# A nanobody against a bacterial ATP synthase delta/epsilon-type protein

The target was a bacterial protein containing the N-terminal domain of the ATP synthase F1 delta/epsilon subunit, and the binder was a 119-residue nanobody. All structures and changes in binding described here were computed, not measured.

Target sequence: MAVTFHLEILTPNGSELDEQVVSIVAPGELGYLGVLANHAPLITTLSIGDLKVTFEGNREKHYRITGGILKVARNEAVLLTESIEESGE

Starting nanobody: EVQLLESGGGLVQPGGSLRLSCAASGRLSDVLRMAWFRQAPGKERELVSEIIQGRFENYADSVKGRFTISRDNSKNTLYLQMNSLKPEDTAVYYCNALEFRGGRFNRYWGQGTLVTVSS

This is the structural model for those sequences.
């Protein structure tokens, strides 16, 4: 079984995603960064760019975000962004 | 450790009003979200209203124009003003908070307060 962590994505309009995920690849200011379960604590700003979210069963979803803040701690992550939309596969 | 305690529930006639309060037992820091949820018998818990990052207020469609969420930072208290109550608003109302403090997320739920709207 894949090890998962809790990801929640918040915008001014509410909770856009609230699920257990295997990994994310997020657009950091210095390049894309990956987060897996049990990642060390992290607070970082994100640039405008693509967010890849991997679920159990190796299923992926891709989003475009307008930057924001990613906070990671103790097998949880909260991504704060002004807007998010699911991009094509 | 912070605890949330809801109050203000009770029995009210249709068309009436109630004000719910949710008091936190200690200071909250870097509050990402505070919210009211409700659960009617036999139904799943549903979001009623929320404040994102202390600024962005959202409401479920079923309560827009009737309910108002607010927060008093000086009293560390979240409120829900409920007007024009309907029998469909009958539920246990829960307070919820998401805090980031000391490099960790803290998620708090109250024990709930019962609201009954009936003739």
């Amino acid at each position: 079984m894949a090890v998962t962590f809790h990801l929640e994505i918040l915008t001014p309009n509410g909770s856009e995603l609230d699920e257990q995920v295997v990994s994310i690849v997020a657009p950091g200011e210095l390049g894309y960064l990956g987060v897996l379960a049990n990642h060390a604590p992290l607070i970082t700003t994100l640039s405008i760019g693509d967010l890849k979210v991997t679920f159990e069963g190796n299923r992926e979803k891709h989003y475009r975000i307008t930057g924001g803040i990613l906070k990671v701690a103790r097998n949880e992550a909260v991504l704060l962004t002004e807007s998010i939309e699911e991009s094509g596969e | 450790e912070v605890q949330l305690l809801e109050s203000g529930g009770g029995l009210v006639q249709p068309g009436g009003s109630l004000r719910l309060s949710c008091a936190a037992s200690g200071r909250l820091s870097d509050v990402l979200r505070m919210a009211w949820f409700r659960q009617a018998p036999g139904k799943e818990r549903e979001l009623v209203s929320e404040i994102i990052q202390g600024r962005f207020e959202n409401y479920a469609d079923s309560v827009k124009g009737r309910f108002t969420i607010s927060r008093d930072n000086s009293k560390n208290t979240l409120y829900l003003q409920m007007n024009s109550l309907k029998p469909e608003d009958t539920a246990v109302y829960y307070c919820n908070a998401l805090e980031f403090r000391g490099g960790r997320f803290n998620r708090y739920w109250g024990q709930g307060t019962l609201v009954t709207v009936s003739s």

The site lay mostly on the target's strands, where nonpolar L10, V72, A73, A77, V78 and L80 mixed with H6, T11, acidic E8 and E76, and basic K71. Loops added P12 through S15, P41 and R74.

Numbering runs sequentially along each chain rather than by an antibody scheme. Every substitution was made in the nanobody, and each variant was built on and compared with the running best, initially the starting design.

## L32E/I52R/R107L

L32E/I52R/R107L came out far behind in the prediction. Binder L32 had rested on target V78, I52 had lain against target G14, and R107 had formed salt bridges with target E8 and E76. The variant could not be placed reliably, so its new contacts were unknown. Adding charge at nonpolar contacts and removing it from an ion pair could each have been costly.

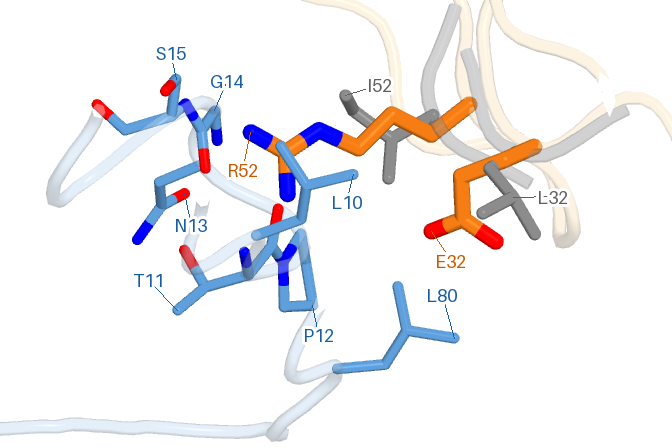
I52R and L32E overlaid on the earlier pose near target P12, G14 and L80, with old side chains gray, new ones orange and target residues blue. Dashes in these pictures mark polar contacts in a single prediction; the text counts only contacts that most of the models share.

## F56A/F100I/R107S

F56A/F100I/R107S ranked much lower, with no dependable binding mode. The substitutions removed the CDR2 ring that lay on target P12, the CDR3 ring against target I43 and K71, and the charge facing target E8 and E76. Smaller side chains may have left these surfaces uncovered, though their separate effects could not be distinguished.

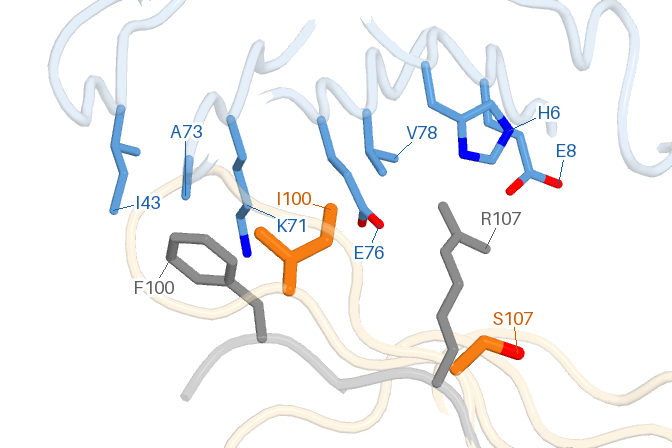
F100I and R107S overlaid on the earlier pose beside target E8, I43, K71 and E76.

## I52L/F56Y/F105P

I52L/F56Y/F105P was predicted to be strongly deleterious, and its orientation on the target was uncertain. The CDR2 changes, beside target G14 and P12, were chemically mild. Binder F105, however, had covered a patch formed by target K71, V72, A73, E76, A77 and V78. Proline has less reach and restricts the backbone, making it a plausible but unproven cause.

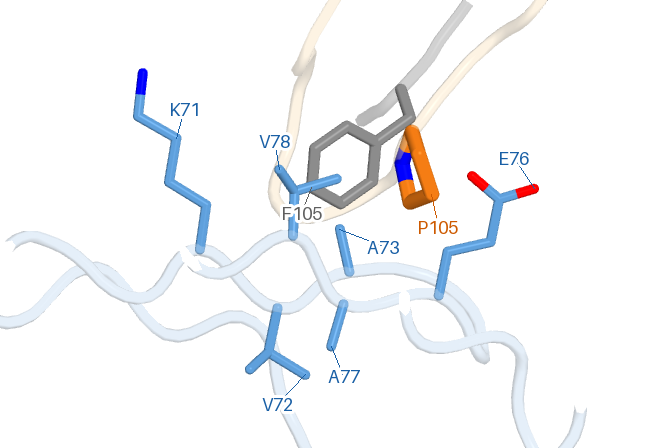
F105P overlaid on the earlier pose at target K71, A73, E76 and V78.

## L32W/N58F/G103W

L32W/N58F/G103W fell far behind in the prediction, yielding no trustworthy complex. Binder N58 had hydrogen-bonded to the backbone of target P12 and leaned on N13, and a phenylalanine side chain cannot make that bond. Tryptophans may also have crowded the interface where binder L32 had met target V78 and G103 had grazed target A73.

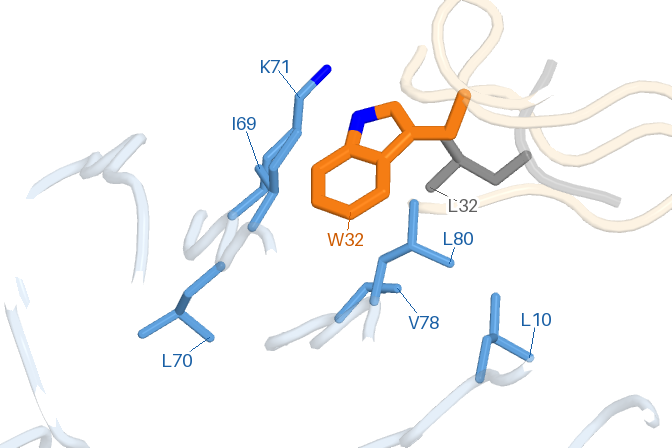
L32W with target L10, K71, V78 and L80.

## Q53L

Q53L alone ranked far lower. Binder Q53, in CDR2, had rested against target L80, so leucine might have seemed a natural partner, yet the model no longer settled on a pose. The contacts did not explain the loss, though glutamine's length or polar tip may have mattered.

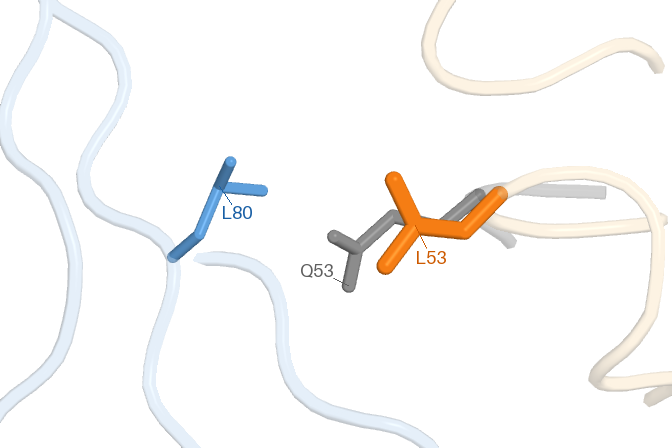
Q53L overlaid on the earlier pose next to target L80.

## N58F/L98F/F100E

For N58F/L98F/F100E the predicted effect was severely deleterious, and no placement was convincing. The side chain that hydrogen-bonded to target P12 was again removed, and binder L98, only lightly touching target E8, L10 and V78, was enlarged. Glutamate at binder position 100 could in principle pair with target K71, but it would poorly replace a ring against target I43.

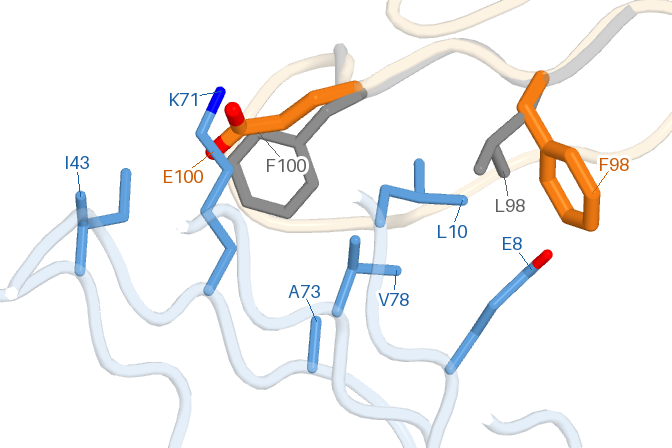
L98F and F100E overlaid on the earlier pose near target L10, I43, K71 and V78.

## F56R/F100K/R107F

F56R/F100K/R107F came out a long way behind in the prediction, without a well-defined complex. It put positive charges where rings had met target P12, I43 and K71, and a ring where arginine had paired with target E8 and E76. Repulsion from K71 and loss of the salt bridges were both possible causes.

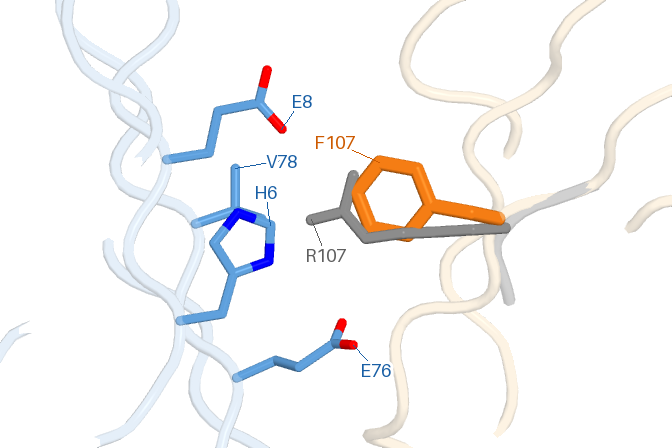
R107F overlaid on the earlier pose facing target H6, E8, E76 and V78.

## F105I

F105I by itself ranked much lower, and its pose could not be established. The CDR3 phenylalanine had spread across the target patch around A73 and V78. Isoleucine is also hydrophobic but is smaller and branches near the backbone, and in this loop sequence it was apparently an inadequate replacement.

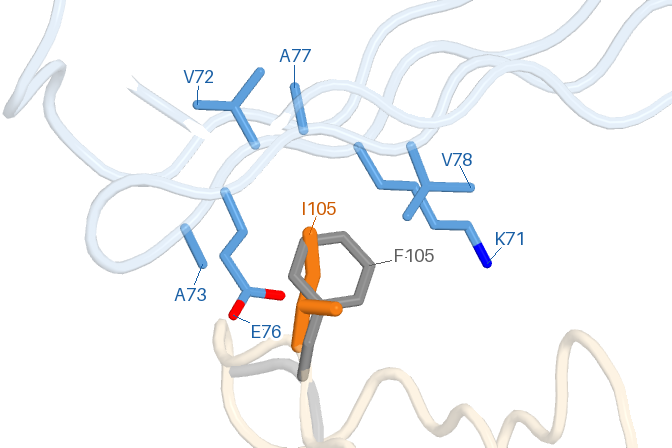
F105I at target K71, V72, A73, E76, A77 and V78.

## E50L/Q53L/L98K

E50L/Q53L/L98K was predicted to be highly deleterious, leaving the complex unresolved. Binder E50 had only skirted target N13, G14 and S15, while L98K brought a charge near target E8 but also near nonpolar L10 and V78. Since Q53L, beside target L80, had produced a large drop by itself, little could be inferred about the other two.

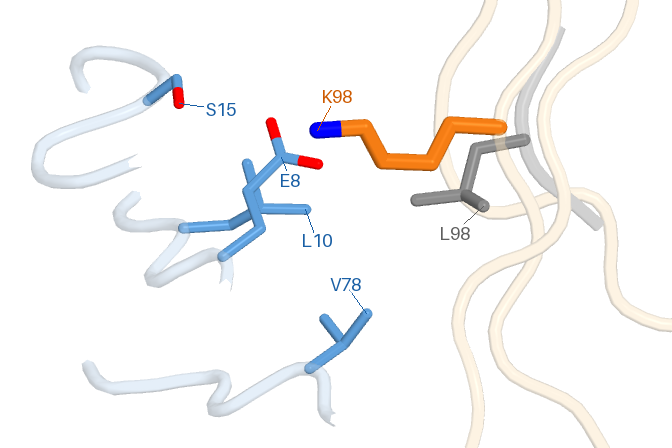
L98K overlaid on the earlier pose near target E8, L10 and V78.

## G103D/R104E/F105I

G103D/R104E/F105I came out ahead in the prediction and became the running best, carrying all three substitutions forward. Binder R104 had pressed against target R74, placing two positive charges together. E104 removed that pairing and made a backbone hydrogen bond to target K71. Binder D103 reached target P41, whereas glycine had only brushed A73. I105 covered the same target patch as phenylalanine had, and binder L98 now lay firmly against target V78.

Because F105I alone had ranked far lower, its effect evidently depended on its neighbours. Relief of charge repulsion and a reseated CDR3 were reasonable explanations, but the contributions of G103D and R104E were not separated.

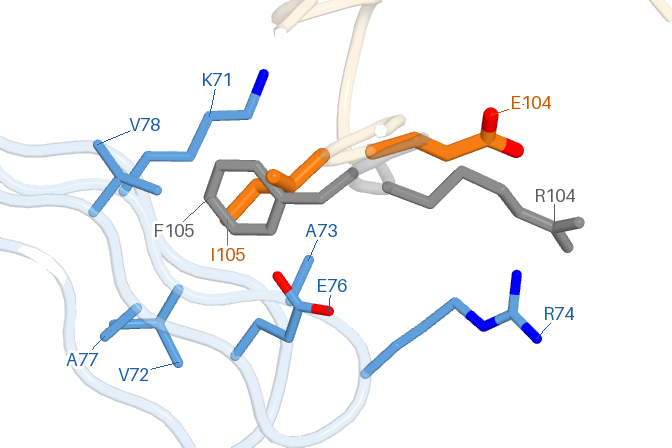
F105I and R104E with target K71, A73, R74, E76 and V78.

## I52L/R101I/G102A

I52L/R101I/G102A ranked far below the new running best and could not be positioned with assurance. Binder R101 had made only glancing contact with target K71, but G102 had hydrogen-bonded to it through the backbone. Alanine might have restricted that loop geometry, or leucine might have fitted target G14 less well than isoleucine.

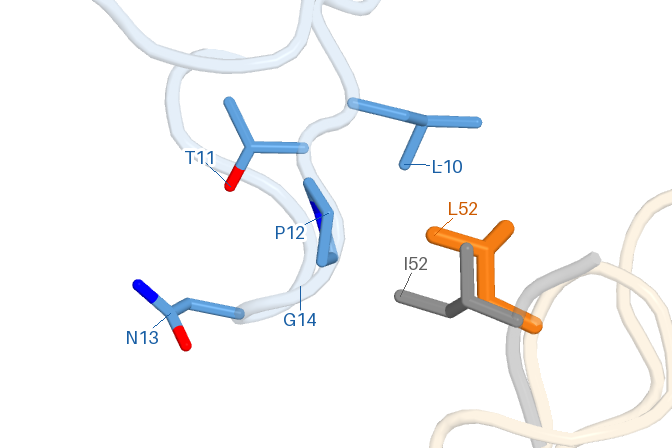
I52L beside target L10 through G14.

## F56Y/G102N/D103E

F56Y/G102N/D103E was predicted to be neutral and was not carried forward. Binder Y56 kept the ring contact with target P12 and added a hydrogen bond to target E82, while E103 still reached target P41. Binder N102 lost glycine's backbone bond to target K71 and found no lasting partner. The gain and loss may have cancelled, or both may have been small.

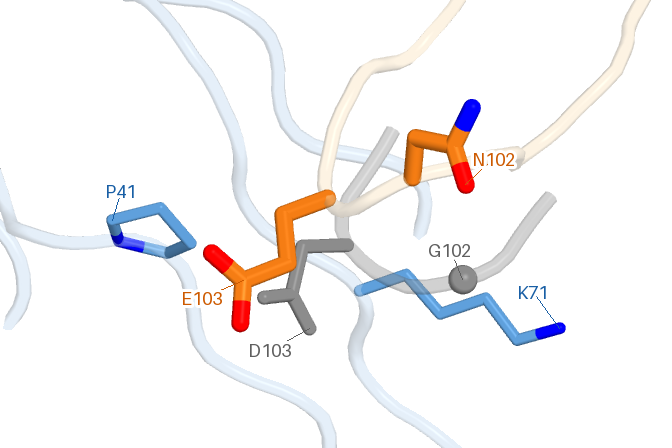
D103E and G102N with target P41 and K71.

## I105Q

I105Q came out far behind in the prediction, with no credible pose. It placed a polar amide where binder I105 had covered target V72, A73, A77, V78 and their charged neighbours. Burying an amide without hydrogen-bond partners is costly, which suggested that this position needed a nonpolar side chain.

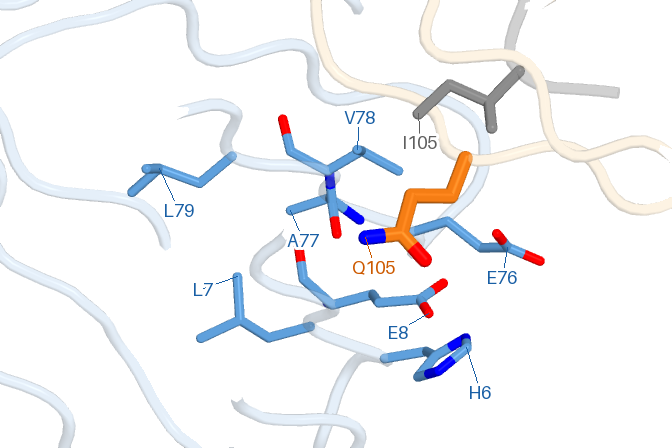
I105Q overlaid on the earlier pose near target E8, E76, A77 and V78.

## I105L

I105L ranked lower, though less drastically. Binder L105 retained target E76, A77 and V78 but lost K71, V72 and A73, while binder E104 gained contact with target R74. Leucine and isoleucine are the same size, so the position of the branch probably determined how much of the patch was covered.

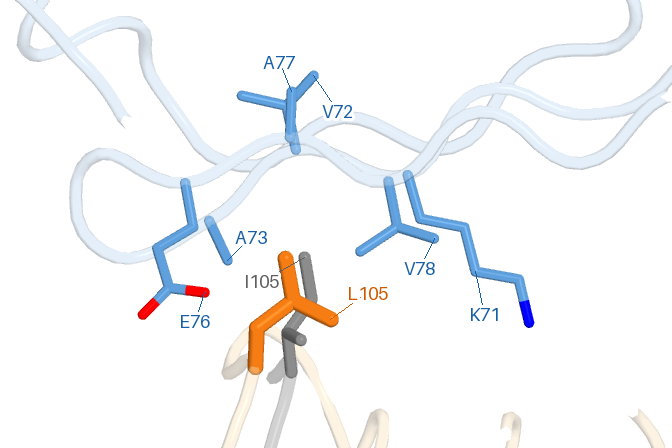
I105L with target K71, V72, A73, E76, A77 and V78.

## R33K

R33K was predicted to be beneficial and joined the running best. At this CDR1 position, arginine and lysine both formed a salt bridge with target E8, so the contacts did not account for the gain. Lysine's more compact charged group may have been easier to accommodate.

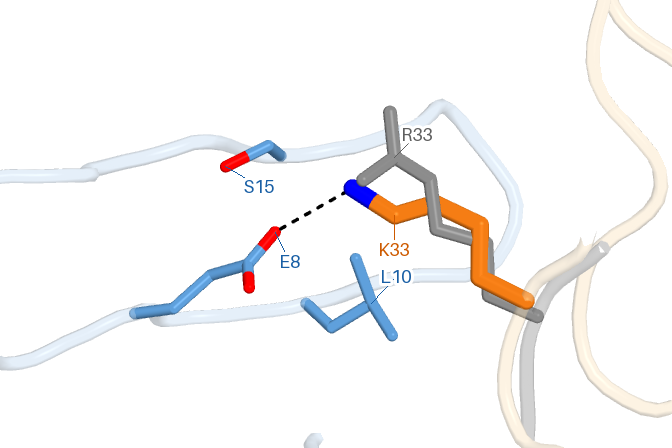
R33K beside target E8, L10 and S15.

## Q53N/F56L/R107T

Q53N/F56L/R107T ranked far lower, and no reliable arrangement emerged. It shortened the side chain against target L80 and removed the ring from target P12. Binder R107 had by now been touching target H6 as well as pairing with E8 and E76, and threonine offered neither its reach nor its charge. Any of these changes could have contributed.

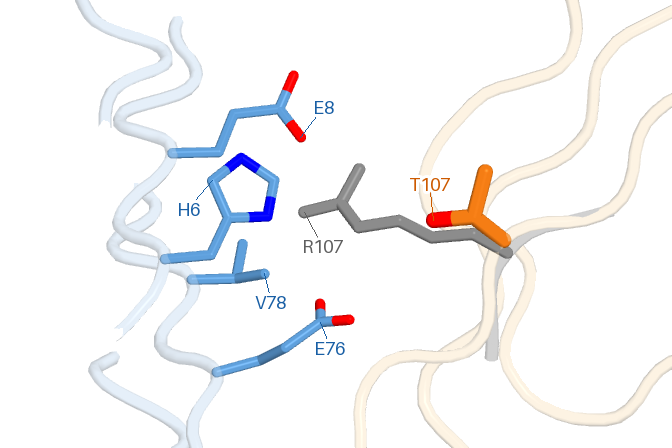
R107T overlaid on the earlier pose near target H6, E8 and E76.

## K33R/D103L/I105F

K33R/D103L/I105F came out about level in the prediction and was not adopted. The restored binder R33 only grazed target E8, L103 touched target P41 and I43, and F105 covered the same patch as isoleucine. Binder D30 regained the starting design's salt bridge to target K71, L32 returned to target V78, and F100 to target I43. Meanwhile binder L98 and F100 left V78, and G102 lost its backbone bond to K71.

A comparable rank was therefore possible without D103 or I105. E104 was the only change remaining from the earlier CDR3 trio, which hinted at its value without isolating it.

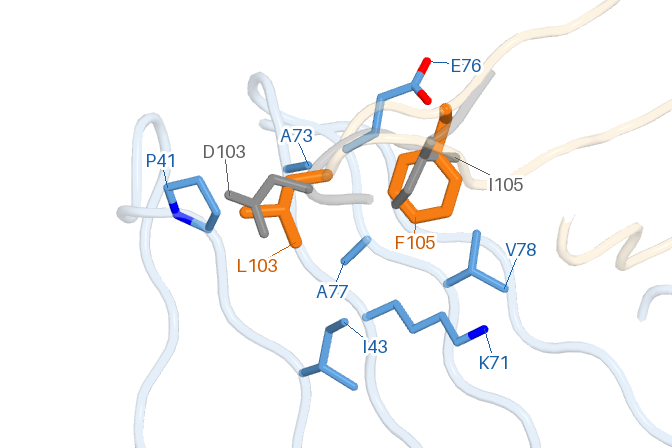
I105F and D103L with target P41, I43, K71, A73 and V78.

## I52L/F56L/F100L

I52L/F56L/F100L was predicted to be strongly deleterious, with its binding mode left undetermined. The original binder residues had met target G14, P12, and K71 with V78, respectively. All three positions stayed hydrophobic, so side-chain shape or aromatic character presumably mattered at one or more of them.

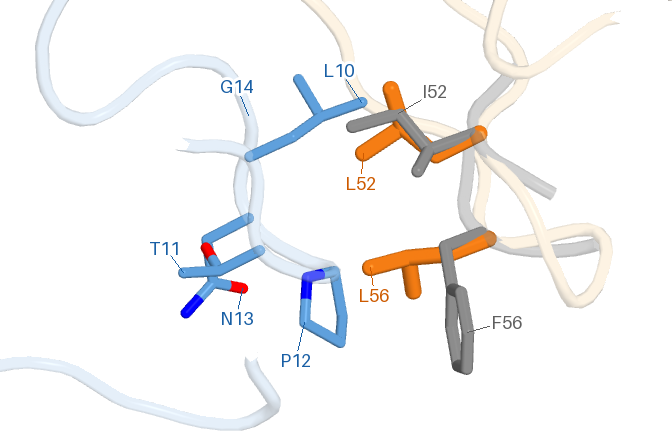
I52L and F56L overlaid on the earlier pose along target L10 through G14.

## The final design

The best design overall carried R33K/G103D/R104E/F105I. It ranked far higher than the start in predicted binding, and its modelled interface was of moderate confidence.

Final nanobody: EVQLLESGGGLVQPGGSLRLSCAASGRLSDVLKMAWFRQAPGKERELVSEIIQGRFENYADSVKGRFTISRDNSKNTLYLQMNSLKPEDTAVYYCNALEFRGDEINRYWGQGTLVTVSS

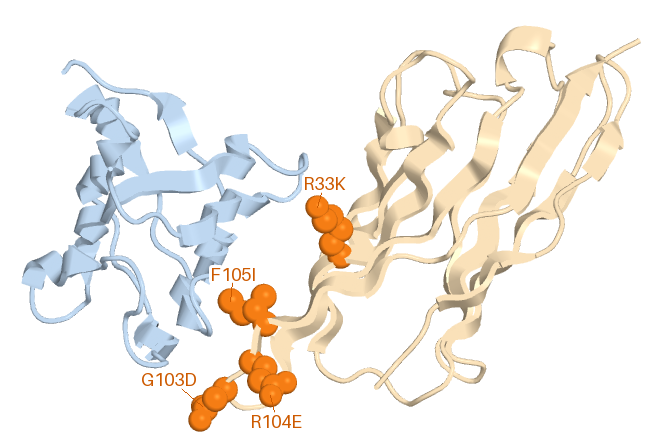
The whole final complex, with the target pale blue, the binder pale orange and the side chains that differ from the start as orange spheres.

## What this target wants from a binder

The predictions favored a well-fitting nonpolar side chain at binder position 105, over the target patch around A73 and V78. Isoleucine and phenylalanine each served in a suitable loop, whereas leucine ranked lower and glutamine far lower. Binder L98 and F100 added further cover to target V78.

They also favored matching the target's charges. Lysine at binder position 33 was preferred to arginine opposite target E8, and R107 paired with target E8 and E76. Near target K71 and R74, the favored loop carried E104 in place of arginine, with backbone hydrogen bonds from G102 and E104 to K71. Binder position 103, beside target P41, appeared to tolerate acidic or nonpolar residues.

In CDR2, the predictions favored keeping Q53 against target L80, I52 against G14, an aromatic residue at position 56 on P12, and N58 bonded to the P12 backbone. Every variant altering binder L32, I52, N58, L98, F100 or R107 ranked far lower, but these were changed only in combinations, so their individual importance remained uncertain.

The changes to avoid, on these predictions, were an amide at binder position 105, leucine at position 53 and, more tentatively, a positive charge beside target R74. Even conservative substitutions in CDR3 had to be judged together with their neighbours.